The target is the mRNA interferase HigB from Bacteroidota.

Target sequence: MRLIAKKTIVNYYKVHSAAKGSLEAFSKEAEVADWEKPSDVIAAYPSADVITGKRFVFNIKGNSFRLVADVEFKKKLVFIVWIGTHAEYNKINVKTVMYVKSN

Starting binder: NPISEDEALDLLAPLFNPEEDVDPETERLIRDHPELVSRLLSMLVDFLGDQFSDEARSVIEQYIPGFFQ

Predicted starting complex, target first:
């Protein structure tokens, strides 16, 4: 898959070093993956949540962090929308959260 | 060395949130690399939609005439 907004991953683990290894692993695995349909995502990440036909939530480093991404299966794109802690994830509307340029 | 596509996509990503301002660096990318930007934005529009802010639409139309046609 091709990752869009990859800077979201790098910026997050620069401040949250505990997430670095798991986020780098996710980034590498997603870049080499060839997902054709939602079931391919769940086969690779059985604990991921399907939010919509395109939006997925991945568990990073067990239950410590959540990564929200939109997947375009025809064009093989993964748009990195949002990353946060489990506690922060409980406070957002995952269906409507939009990409925001991080400071 | 020319800007990488990953760097360009990082600069273009905020355009798909109409509440975000157009960064001066993003405007320079559109101005200086209109063919690259046209290709990258076209790839993303069918996926993310084209609900750009008025500012973003104006900048895109200025440097990529007919992008919304």

However plausible, the structures and binding effects described here are computed predictions, not measurements.

## Mutant 1

What does M43I do in the binder's third helix?

It is predicted to impair binding, so the starting design remains the baseline. Met43 rests against target Leu77, whereas Ile43 only grazes it and target Lys75, perhaps because the branched side chain lacks methionine's reach. Binder Asp6 also shifts its salt bridge from target Lys6 to Arg2.

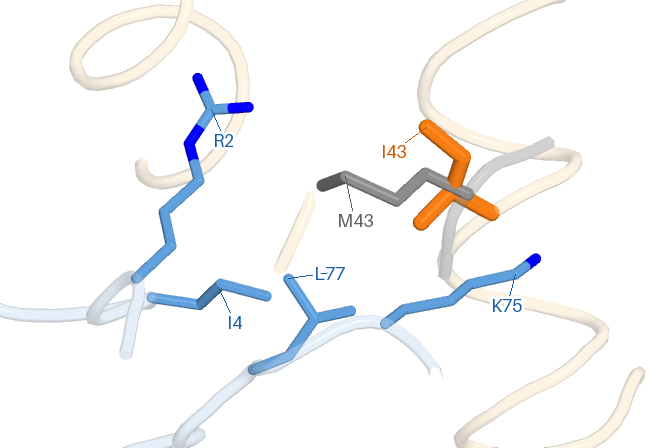
M43I, with the old side chain gray, the new one orange, and target Arg2, Ile4, Lys75 and Leu77 blue. The close-ups each come from a single predicted structure, whose polar contacts are dashed; a bond that most other predictions lack is treated as absent in the text.

## Mutant 2

How does L9R, in the first helix, fare?

The substitution is predicted to impair binding severely. Leu9 lies against target Ile4, and the mutant cannot be placed reliably. A charged group probably suits this hydrophobic contact poorly.

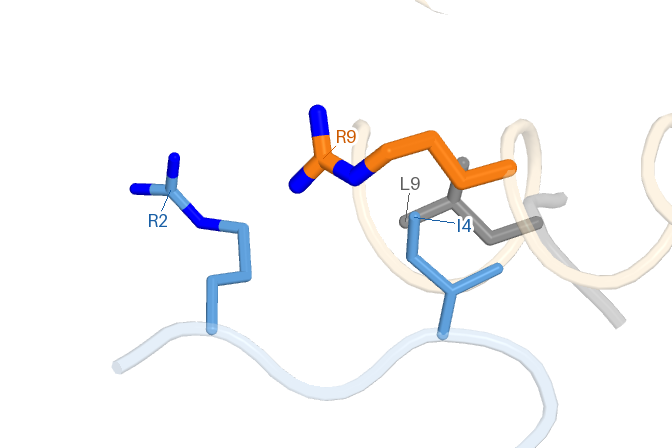
L9R beside target Arg2 and Ile4.

## Mutant 3

What follows from pairing E20W with F47L?

Predicted binding is greatly impaired, with no dependable bound arrangement. In the baseline, loop residue Glu20 touches target Val100, while third-helix Phe47 spans target Asp70, Val71, Glu72, Leu77 and Phe79. Leucine may cover these strands less well, though tryptophan's bulk could also be responsible.

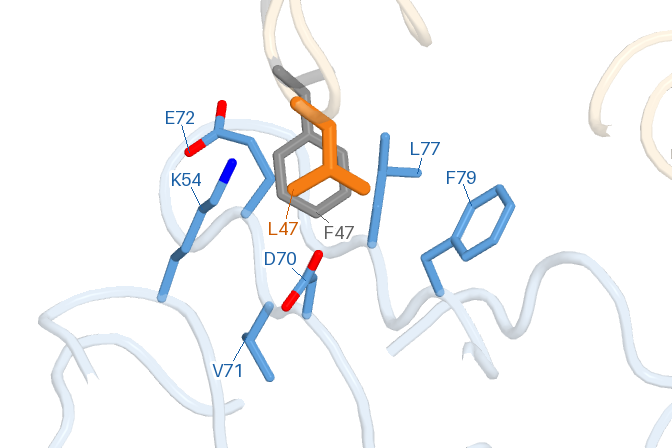
F47L among target Asp70, Val71, Glu72, Leu77 and Phe79.

## Mutant 4

What happens with N17D, E27Q and M43A together?

They are predicted to impair binding sharply, leaving the binder's position uncertain. Loop residue Asn17 contacts target Met98 and hydrogen-bonds to the backbone of target Tyr99; second-helix Glu27 has no lasting contact. Replacing an amide with a carboxylate could disturb that bond, and alanine is unlikely to reach target Leu77.

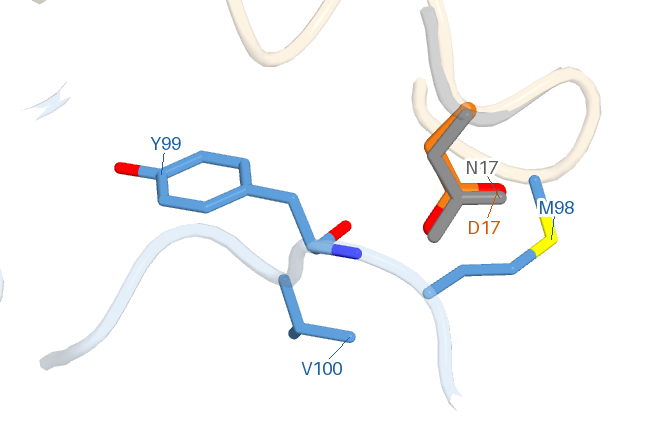
N17D overlaid on the baseline pose, near target Met98, Tyr99 and Val100.

## Mutant 5

How does E20Y, in the loop after the first helix, fare?

It is predicted to improve binding greatly and becomes the baseline. Where Glu20 touches only target Val100, Tyr20 lies along Tyr99, Val100 and Lys101 and hydrogen-bonds to the Lys101 backbone. The ring plausibly offers this target loop a broader surface to settle against.

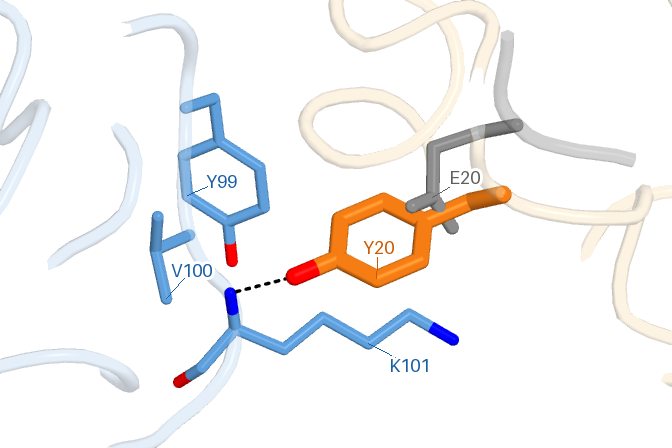
E20Y beside target Tyr99, Val100 and Lys101.

## Mutant 6

What do E5A and D10N do in the first helix?

The pair is predicted to impair binding heavily, and no trustworthy complex emerges. Glu5 forms a salt bridge with target Arg2, while Asp10 hydrogen-bonds to the target backbone at Lys6 and Lys7. Each substitution removes a negative charge facing this basic region, so either could matter.

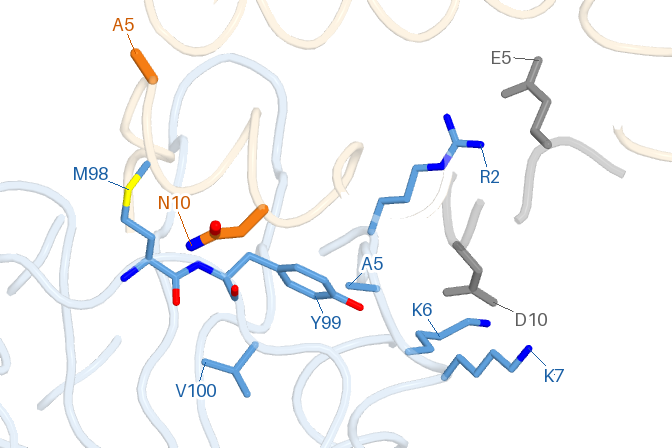
D10N and E5A overlaid on the baseline pose, with target Arg2, Ala5, Lys6 and Lys7.

## Mutant 7

What comes of combining A13Y, Q51R and E55Q?

This mutant is predicted to improve binding, and all three substitutions join the baseline. First-helix Tyr13 keeps alanine's contacts with target Phe79 and Tyr99 and extends to Ile4 and Ala5. Loop residue Arg51 newly meets target Met98, while position 55, in the fourth helix, remains unengaged.

Binder Asp6 now leans on target Arg2 and Ile4, and binder Leu9 reaches target Leu77, although polar bonds to target Lys6 and Lys7 disappear. Fuller hydrophobic packing may explain the gain, but no substitution is isolated.

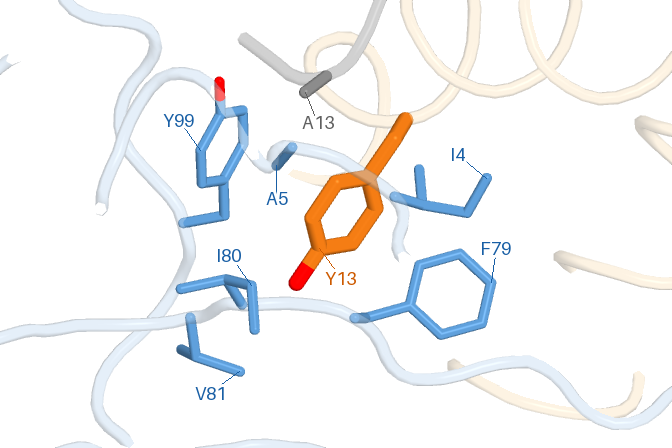
A13Y among target Ile4, Ala5, Phe79 and Tyr99.

## Mutant 8

How does the binder respond to Y13F, P14T and L44V?

Binding is predicted to be badly impaired, with no clear placement. Tyr13 loses its hydroxyl, first-helix Pro14 loses the ring that meets target Tyr99 and Lys101, and third-helix Leu44 is shortened beside target Phe79. Any of these might loosen the fit.

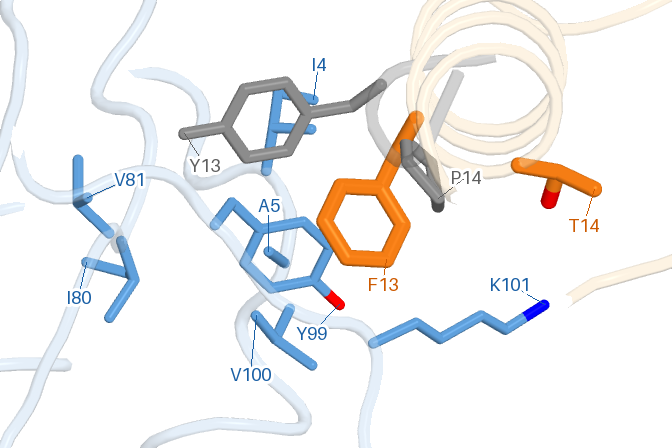
Y13F and P14T overlaid on the baseline pose, near target Ile4, Ala5, Tyr99 and Lys101.

## Mutant 9

What is the effect of Y13I with Y20L?

Together they are predicted to impair binding severely, leaving the new contacts unknown. In this baseline Tyr20 only brushes target Lys101, whereas Tyr13 nestles among target Ile4, Ala5, Phe79 and Tyr99. Smaller aliphatic groups apparently cannot replace at least one of these tyrosines.

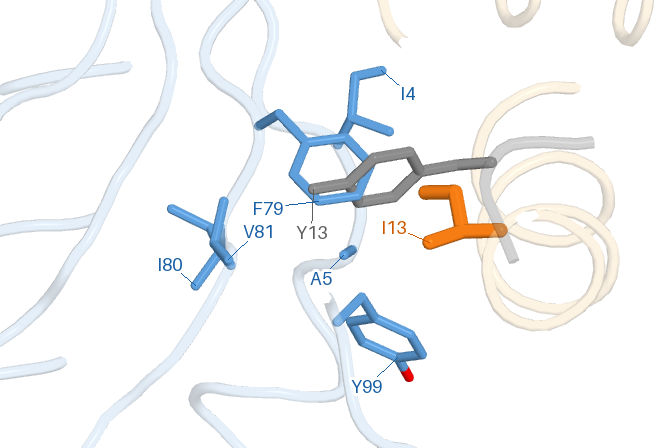
Y13I among target Ile4, Ala5, Phe79 and Tyr99.

## Mutant 10

Where do L9I, Y13E and L44F lead?

They are predicted to impair binding greatly, and the binder finds no convincing position. Glu13 would bring charge into tyrosine's largely nonpolar site. Reshaping Leu9 beside target Ile4 and Leu77, or enlarging Leu44 beside target Phe79, may add strain.

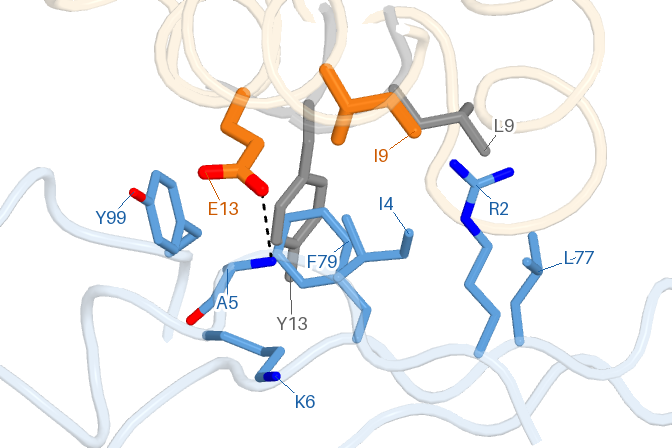
Y13E and L9I with target Ile4, Leu77, Phe79 and Tyr99.

## Mutant 11

What about D6Y, F16I and Y20M?

Predicted binding is strongly impaired, and the bound geometry is unresolved. Tyrosine cannot reproduce Asp6's salt bridge to target Arg2. First-helix Phe16 and loop Tyr20 merely skim target Met98 and Lys101, respectively, making D6Y a reasonable but unproven suspect.

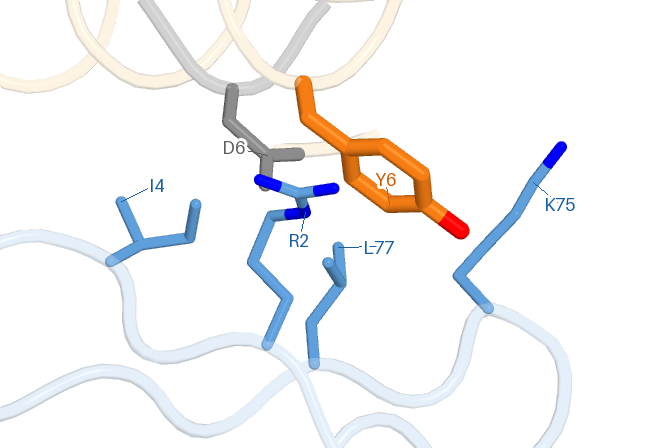
D6Y near target Arg2, Ile4, Lys75 and Leu77.

## Mutant 12

How do D6E, P14D and Y20E affect the complex?

The combination is predicted to impair binding. Glu6 only glances off target Arg2, Leu3 and Ile4, losing aspartate's salt bridge, and binder Arg51 approaches the similarly charged target Arg55. These costs may outweigh the gains: Asp14 forms a salt bridge with target Lys7 and a hydrogen bond with target Tyr99, while Glu20 lies against target Val100 and Lys101, bonding to the latter's backbone.

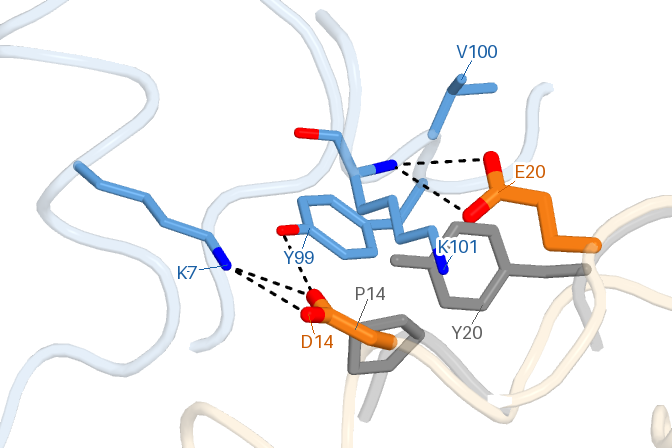
P14D and Y20E with target Lys7, Tyr99, Val100 and Lys101.

## Mutant 13

What does E5P do on its own?

It is predicted to impair binding sharply. The salt bridge to target Arg2 vanishes, binder Asp6 leaves target Ile4, and binder Leu9 leaves target Leu77. The lost charge probably matters, though proline may also distort the start of the helix.

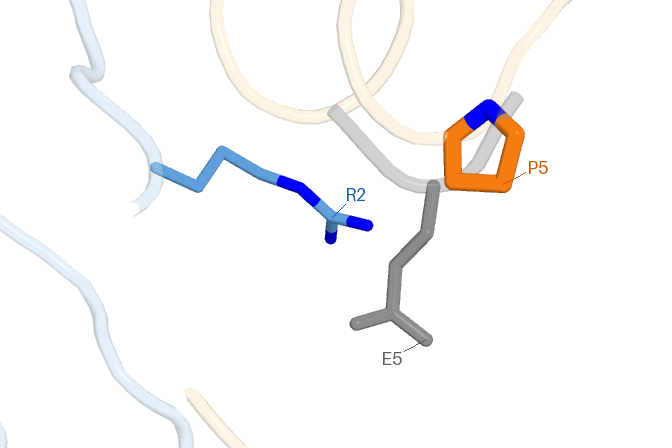
E5P beside target Arg2.

## Mutant 14

How does E5W fare alongside Y13F?

This pair is predicted to impair binding heavily. Phe13 retains tyrosine's packing partners, but Trp5 gives up target Arg2, and binder Asp6 slips off target Ile4. As with E5P, the missing salt bridge is a likely cause, although a role for the tyrosine hydroxyl remains possible.

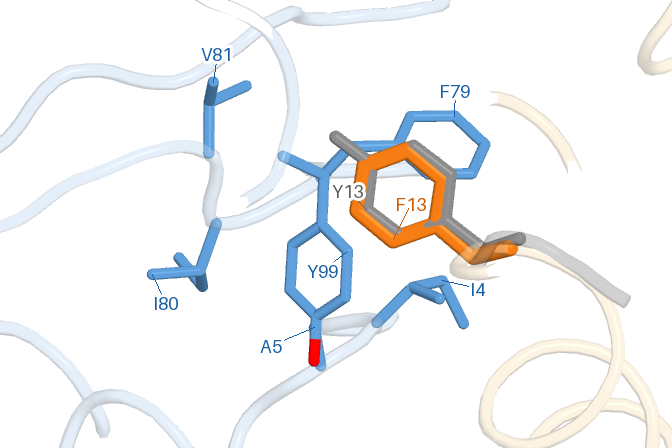
Y13F among target Ile4, Ala5, Phe79 and Tyr99.

## Mutant 15

What results from D6E with D10W?

Binding is predicted to be severely impaired, and no reliable interface appears. Baseline Asp6 engages target Arg2 and Ile4, and Asp10 hydrogen-bonds to the backbone of target Ala5. A longer acid or a bulky indole may fit these close polar contacts poorly.

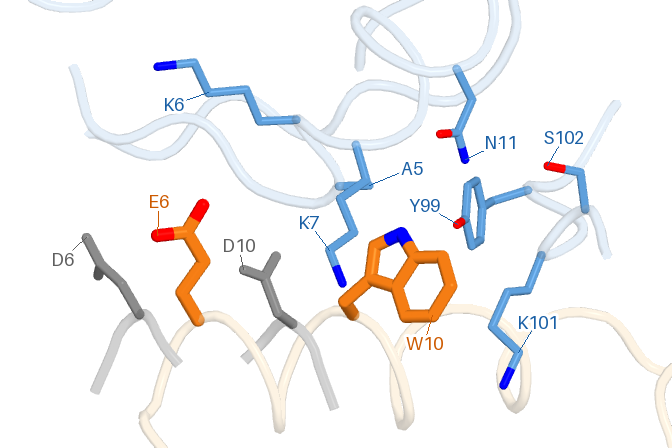
D10W and D6E near target Ala5, Lys6, Lys7 and Tyr99.

## Mutant 16

What results from D10N with F52M?

The pair is predicted to improve binding and is carried into the baseline. Asn10 keeps aspartate's hydrogen bond to the backbone of target Ala5, and neither Phe52 nor Met52, in a binder loop, touches the target consistently. The contacts therefore do not explain the gain. Tolerance of D10N here points toward E5A as the trouble in mutant 6, although the baselines differ.

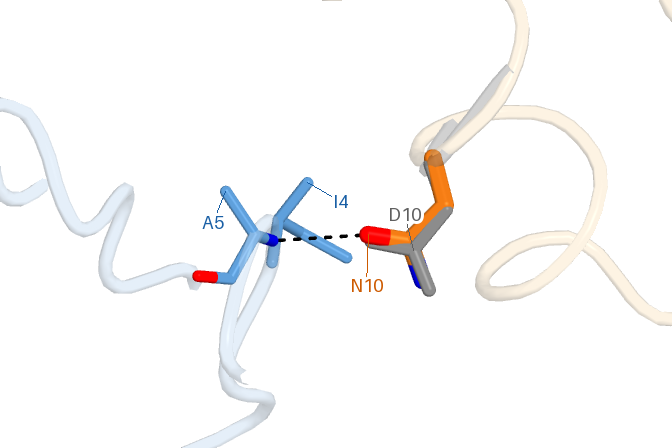
D10N beside target Ile4 and Ala5.

## Mutant 17

What do D6G and L9E do together?

They are predicted to impair binding greatly, with no well-defined complex. Glycine removes the side chain that engages target Arg2 and Ile4 and may weaken the helix. Glutamate puts charge where Leu9 meets target Ile4 and Leu77, echoing L9R.

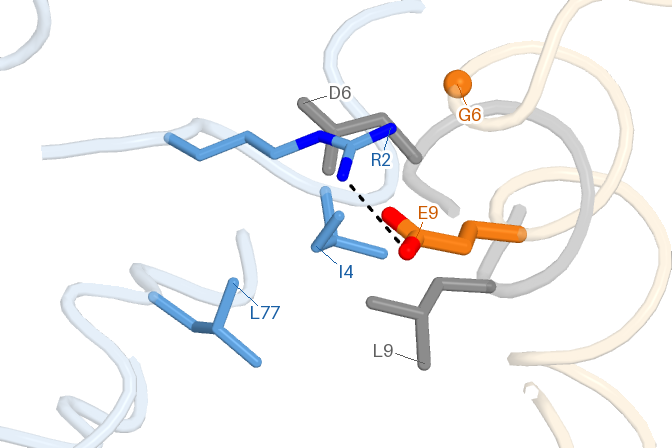
L9E and D6G near target Arg2, Ile4 and Leu77.

## What the predictions favor

The best design is mutant 16, which carries D10N, A13Y, E20Y, Q51R, F52M and E55Q. Together these are predicted to improve binding greatly over the start, with a confidently modelled interface.

Final binder: NPISEDEALNLLYPLFNPEYDVDPETERLIRDHPELVSRLLSMLVDFLGDRMSDQARSVIEQYIPGFFQ

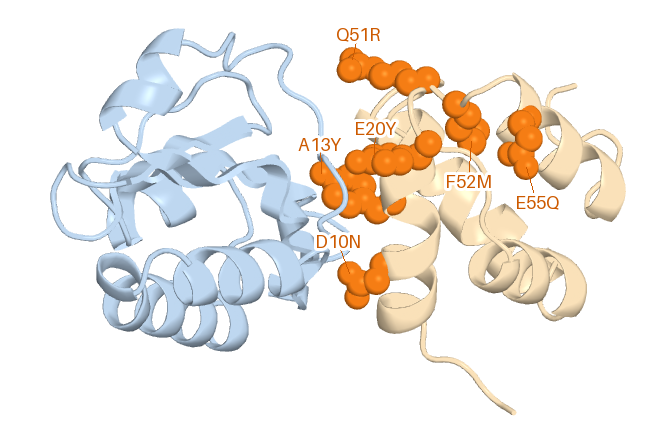
The final complex, with the target pale blue, the binder pale orange and side chains that differ from the start as orange spheres.

In the binder's first helix, the predictions favor acidic Glu5 and Asp6 facing target Arg2, hydrophobic Leu9 against target Ile4 and Leu77, and a compact hydrogen-bonding residue such as Asn10 at the backbone of target Ala5. Tyrosine is preferred at position 13, spanning target Ile4, Ala5, Phe79 and Tyr99, although that position is never changed alone.

Along the target loop from Met98 to Lys101, the favored binder presents Pro14 and Pro18 for packing, Asn17 and Tyr20 for packing and backbone hydrogen bonds, and Asp23 for a salt bridge. Only E20Y shows a predicted benefit in isolation. From the third helix, nonpolar Met43, Leu44 and Phe47 cover the target strands around Leu77 and Phe79.

The predictions argue most directly against putting charge at binder position 9, replacing Glu5 or shortening Met43. Combined substitutions also caution against altering Asp6 or removing the aromatic rings at positions 13 and 47.